# A nanobody against an HMA domain-containing protein

An arginine on a helix of the target, an HMA domain-containing protein, marked the binding site. Nearby lay a hydrophobic patch, a glutamate and a strand bearing another arginine. All structures and effects described here were predicted by a model, and none was tested experimentally.

Target: MTTVDALYRYSVPPTEAAVLALNNLREVYGVRRLTIDVAAKTVRVEYDATRFGEPVVRQLLRRAGLQIAEPETLVLPAPPPSPPAQPVSAPAKA

Starting nanobody: QVQLVESGGGLVQPGRSLRLSCAASGYDYQILIAAWYRQAPGKQRELVASISLLGRTKYADSVKGRFTISRDNGKNTVYLQMNSLKPEDTAVYYCNVDMTNYWGQGTQVTVSS

Numbering is sequential along each chain, without an antibody scheme. Each candidate carried swaps in the nanobody and was compared with the baseline, the best design up to that point.

## CDR2 and CDR3 along the helix

R56K with M99R was predicted to strengthen binding. K56 rested against target E16 as the arginine had, keeping a positive charge beside the acid. R99 lay against target L20, which methionine had only grazed. That added contact may have helped, but the swaps were not separated. Both entered the baseline.

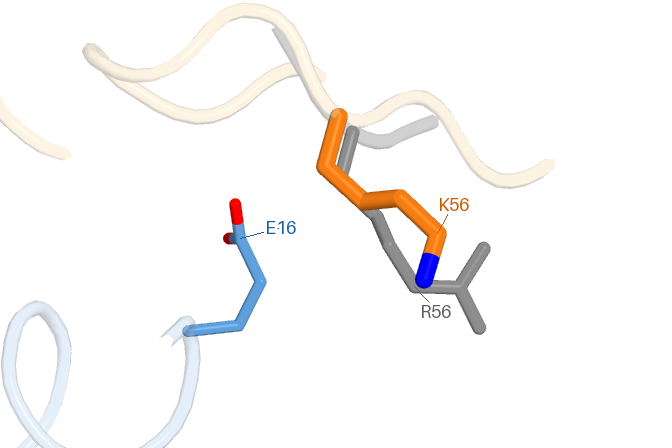
R56K beside target E16, with the old side chain gray, the new one orange and target residues blue. Each close-up shows one of several predicted models, with close polar atoms joined by dashes; the discussion ignores those that don't recur across predictions.

L54Q with D98N was far less likely to bind, by the model, and yielded no reliable pose. In the baseline, L54 covered target P14 and V19, while D98 formed a salt bridge with target R26. Either the added polarity or the lost charge could have been responsible.

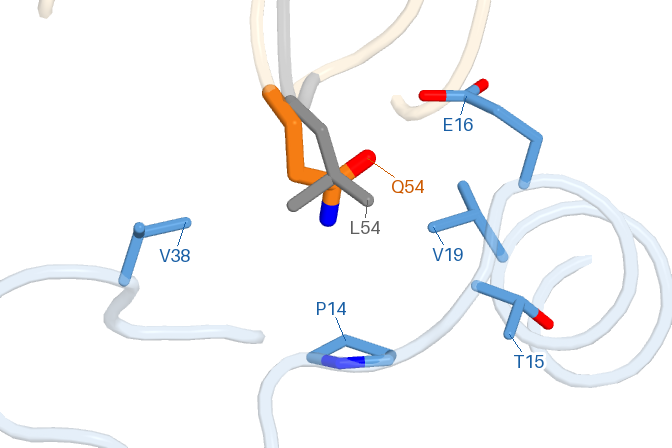
L54Q with target P14, T15, E16, V19 and V38.

N101I ranked far worse. Neither side chain at this CDR3 position touched the target consistently. Elsewhere, R99 lost target L20 and L53 lost target I36, while other contacts formed. These changes did not clearly explain the result.

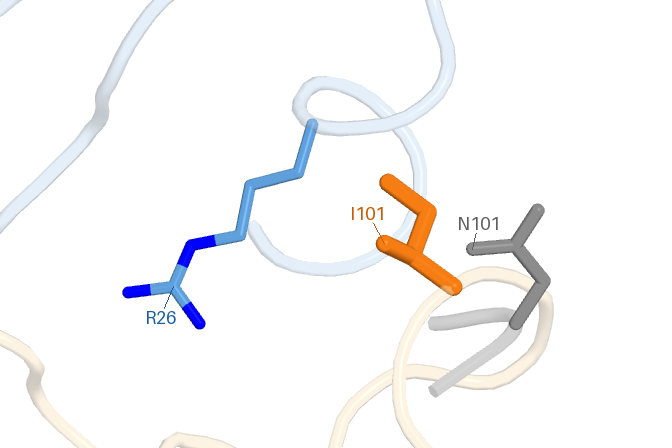
N101I with target R26.

## CDR1 and CDR2 across the helix and strand

L32W with L54K was predicted to be strongly deleterious, and the model could not place the binder with confidence. L32 had sat against target L22, N23 and R26. Tryptophan may have been too bulky there, and lysine probably suited the nonpolar P14 and V19 of the target poorly.

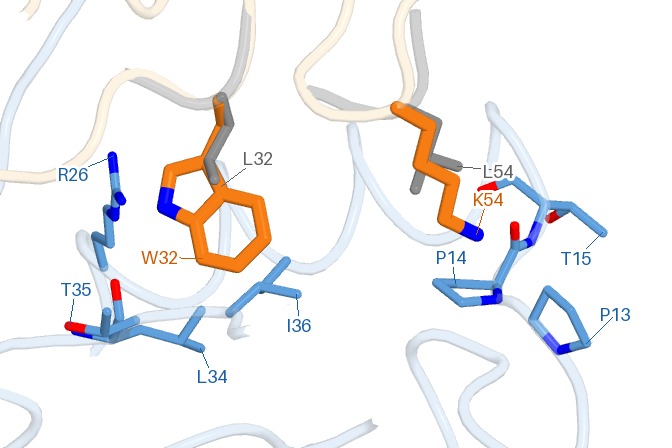
L32W and L54K with target P13, P14, T15, R26, L34, T35 and I36.

Y27H was predicted to weaken binding sharply. The tyrosine had only brushed target R26, and histidine made no lasting contact. Binder D28 even gained a salt bridge with target R33, so the contacts left the size of the decline unexplained.

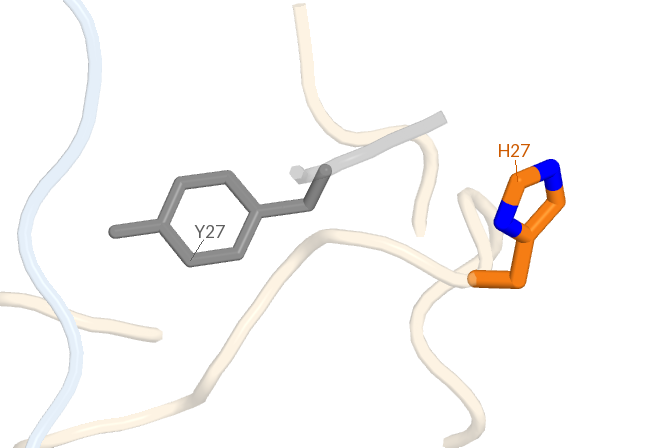
Y27H in CDR1 of the nanobody.

Y29D with L32F ranked better. Y29 had only skimmed the target's arginines, whereas D29 lay against R26 and formed a salt bridge with R33. F32 kept the leucine's contacts and also reached target V19, L34 and I36. Charge pairing and fuller coverage of the patch between helix and strand were both plausible contributors. The pair was carried forward.

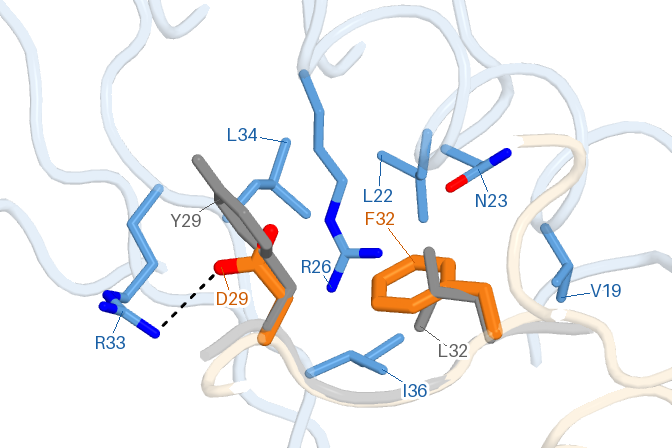
L32F and Y29D with target V19, L22, N23, R26, R33, L34 and I36.

The candidate with L54S and K56S ranked far worse. S54 hardly reached target P14, E16 and V19, which leucine had covered. S56 hydrogen-bonded to E16 and binder K58 formed a salt bridge with it, while binder S52 lost its bond there. The new polar contacts apparently did not compensate for the lost packing.

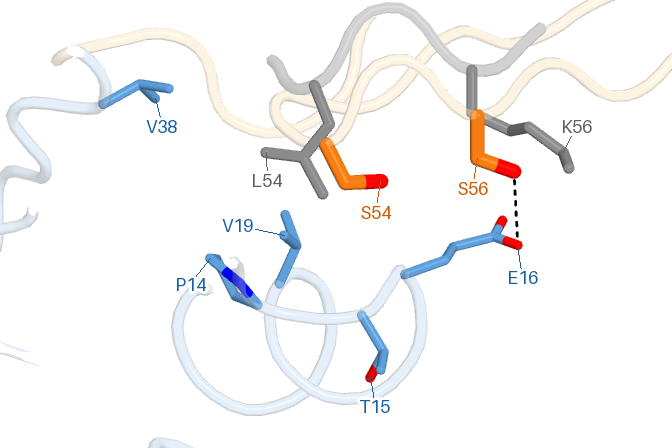
L54S and K56S with target P14, T15, E16, V19 and V38.

## CDR3 beside N23 and R26

D98N alone was predicted to be beneficial. Asparagine kept the backbone hydrogen bond to target N23 and rested against R26 without the former salt bridge. Binder Y27 gained a hydrogen bond to R26, while binder Q30 lost one. With D29 now near this arginine, another acid may have been unnecessary. D98N joined the baseline. The result also pointed to L54Q as the liability in the earlier pair, although the baseline had since changed.

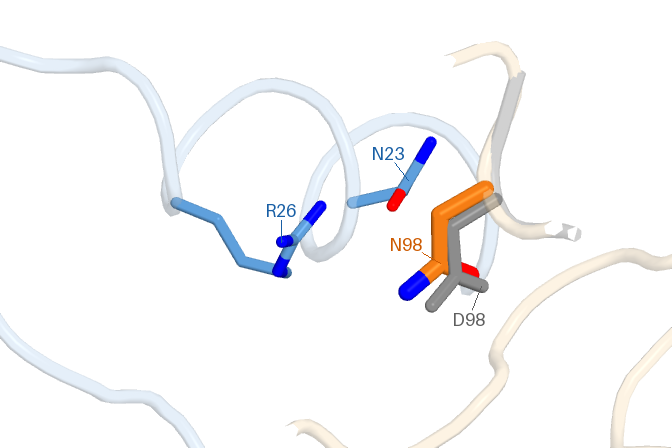
D98N with target N23 and R26.

## The hydrophobic patch and E16

L53V with L54F was less likely to bind, by the model. Position 53 was marginal with either side chain. F54 reached target Y10 and I36 but gave up T15 and E16. The pose shifted, and binder S52 and K56 lost their contacts with E16, although binder K58 paired with it. The ring may have displaced CDR2.

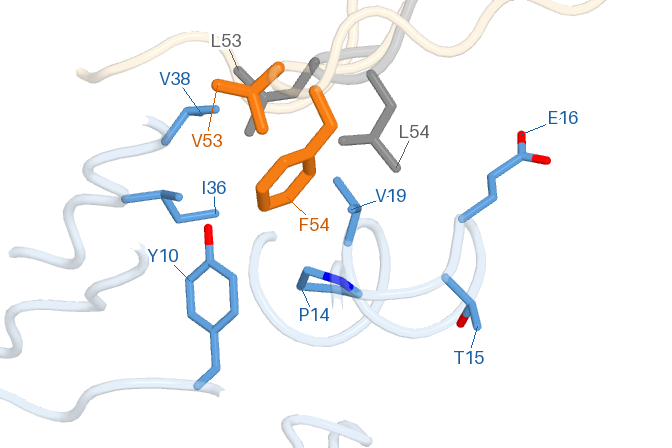
L54F and L53V with target Y10, P14, T15, E16, V19, I36 and V38.

F32W with L54W was predicted to weaken binding greatly. W32 lost target V19, while W54 hydrogen-bonded to target Y10 but left T15 and E16. The binder shifted, breaking the salt bridges from D28 and D29 to target R33 and the bond from Y27 to target R26. The added bulk seemed to cost CDR1 its hold on the arginines.

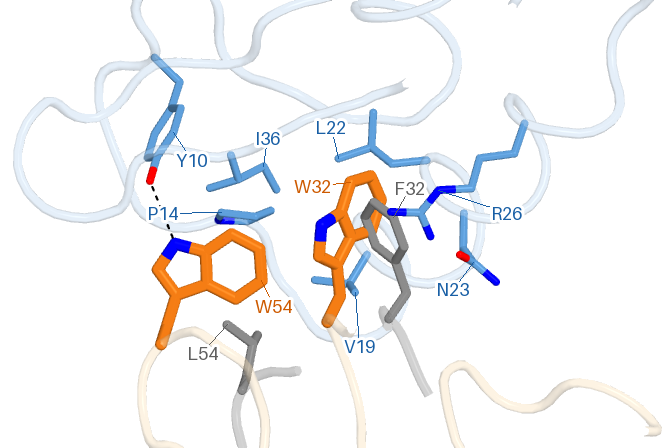
F32W and L54W with target Y10, P14, V19, L22, N23, R26 and I36.

S52T with K56N was predicted to be neutral. Threonine preserved the hydroxyl's hydrogen bond to target E16, and N56 leaned on E16 as lysine had. A positive charge at 56 therefore appeared dispensable. The baseline was kept.

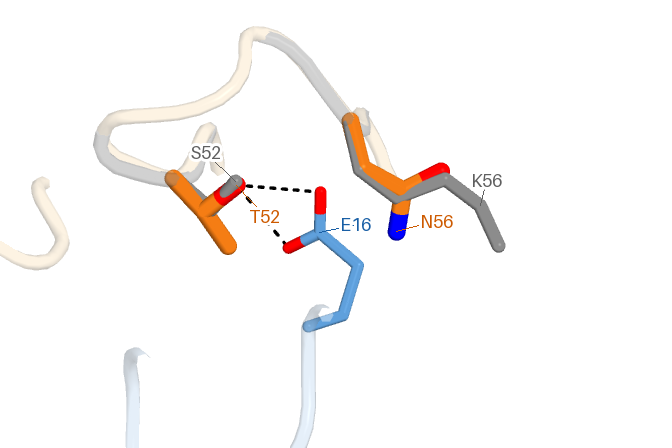
S52T and K56N with target E16.

I33Y ranked worse. Like isoleucine, tyrosine contacted target L20, and it added V19 and hydrogen bonds to the target backbone at E16 and L20. The contacts did not explain the decline, though burying a hydroxyl can cost more than its bonds return.

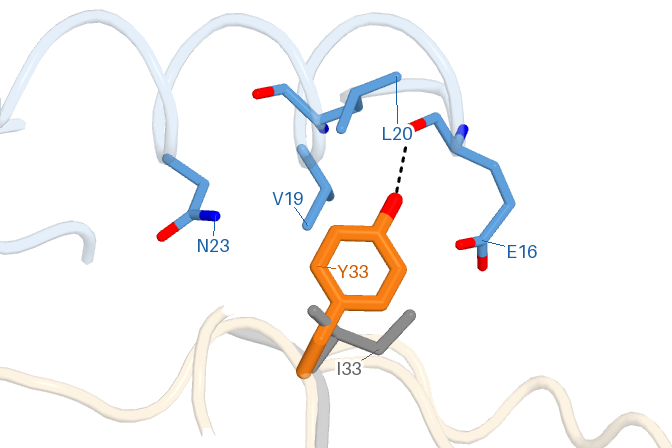
I33Y with target E16, V19, L20 and N23.

## The flanks of the site

L54K with N98R was far less likely to bind, by the model, which found no dependable pose. Lysine introduced charge where leucine had covered target P14, V19 and V38. Arginine replaced a neutral neighbour of target R26, inviting repulsion.

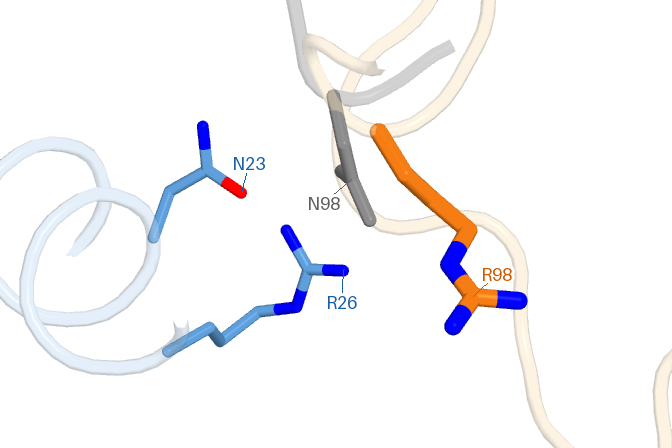
N98R with target N23 and R26.

S52F with N98T was predicted to be strongly deleterious. F52 exchanged the hydrogen bond to target E16 for packing against E16, V19 and L20. T98 held target N23 but lost R26. In the shifted pose, binder L54 left target E16 and V19, and binder D28 lost target R33, suggesting that the ring crowded the helix.

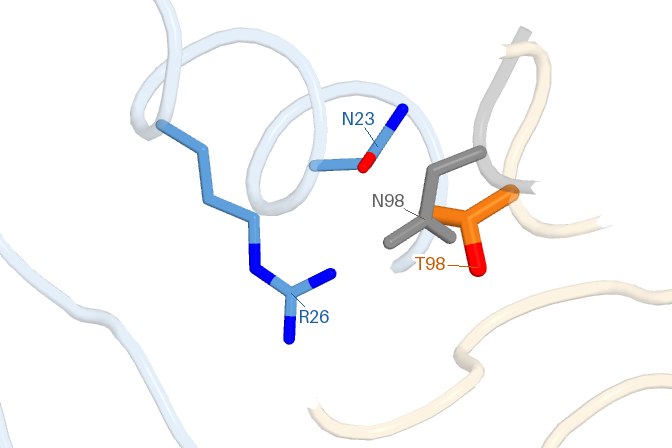
N98T with target N23 and R26.

D28E with R99Y left predicted binding about unchanged. The longer acid maintained the salt bridge with target R33. Position 99 by now only grazed target L20 and N23, with either side chain. Neither swap was adopted.

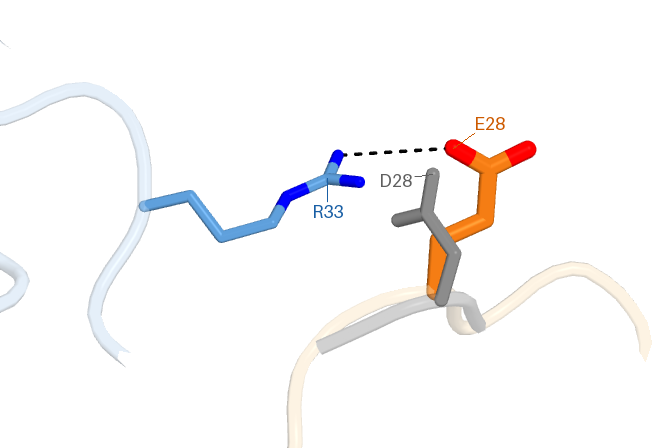
D28E with target R33.

L54N alone ranked far worse. Leucine had spanned target P14, T15, E16, V19 and V38, whereas asparagine made no stable contact and the binder took a different pose. Because the two residues are similar in size, this implicated hydrophobicity, consistent with the poor showing of every candidate with a polar residue here.

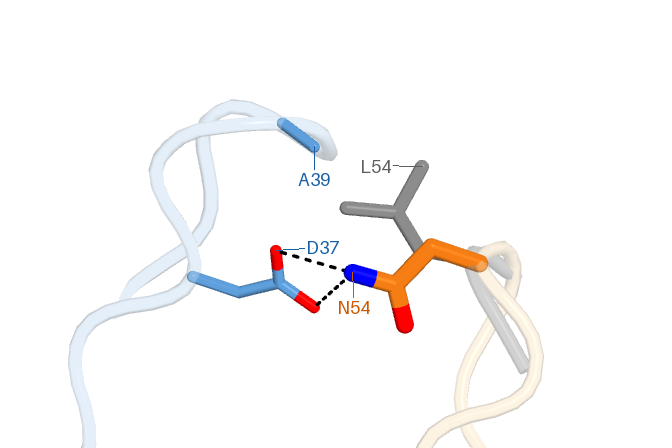
L54N with target D37 and A39.

## The final interface

The best design was the baseline established by D98N, which also carried Y29D, L32F, R56K and M99R. It ranked far better than the start, and its interface was predicted with confidence.

Final nanobody: QVQLVESGGGLVQPGRSLRLSCAASGYDDQIFIAAWYRQAPGKQRELVASISLLGKTKYADSVKGRFTISRDNGKNTVYLQMNSLKPEDTAVYYCNVNRTNYWGQGTQVTVSS

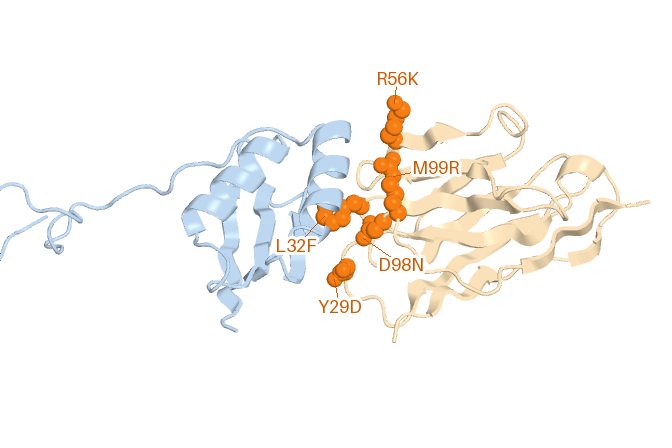
The final complex, with the target pale blue, the binder pale orange and side chains that differ from the start as orange spheres.

The predictions favored two hydrophobic anchors on the binder: phenylalanine at 32, between the target's helix and strand, and leucine at 54, over target P14, V19 and V38. Binder I33 covered target L20, and Q30 hydrogen-bonded to the backbone of target I36.

Around this core, the model favored acids at binder positions 28 and 29 facing target R33 and R26, tyrosine at 27, and neutral asparagine at 98 beside target N23 and R26. Target E16 was well served by a small hydroxyl side chain at binder position 52, while 56 and 99 appeared more tolerant.

The predictions argued against polar or charged residues at binder position 54, tyrosine at 33, histidine at 27 and isoleucine at 101. Tryptophan at 32, aromatic rings at 52 or 54, and arginine at 98 also appeared unfavorable, though each was seen only alongside another swap.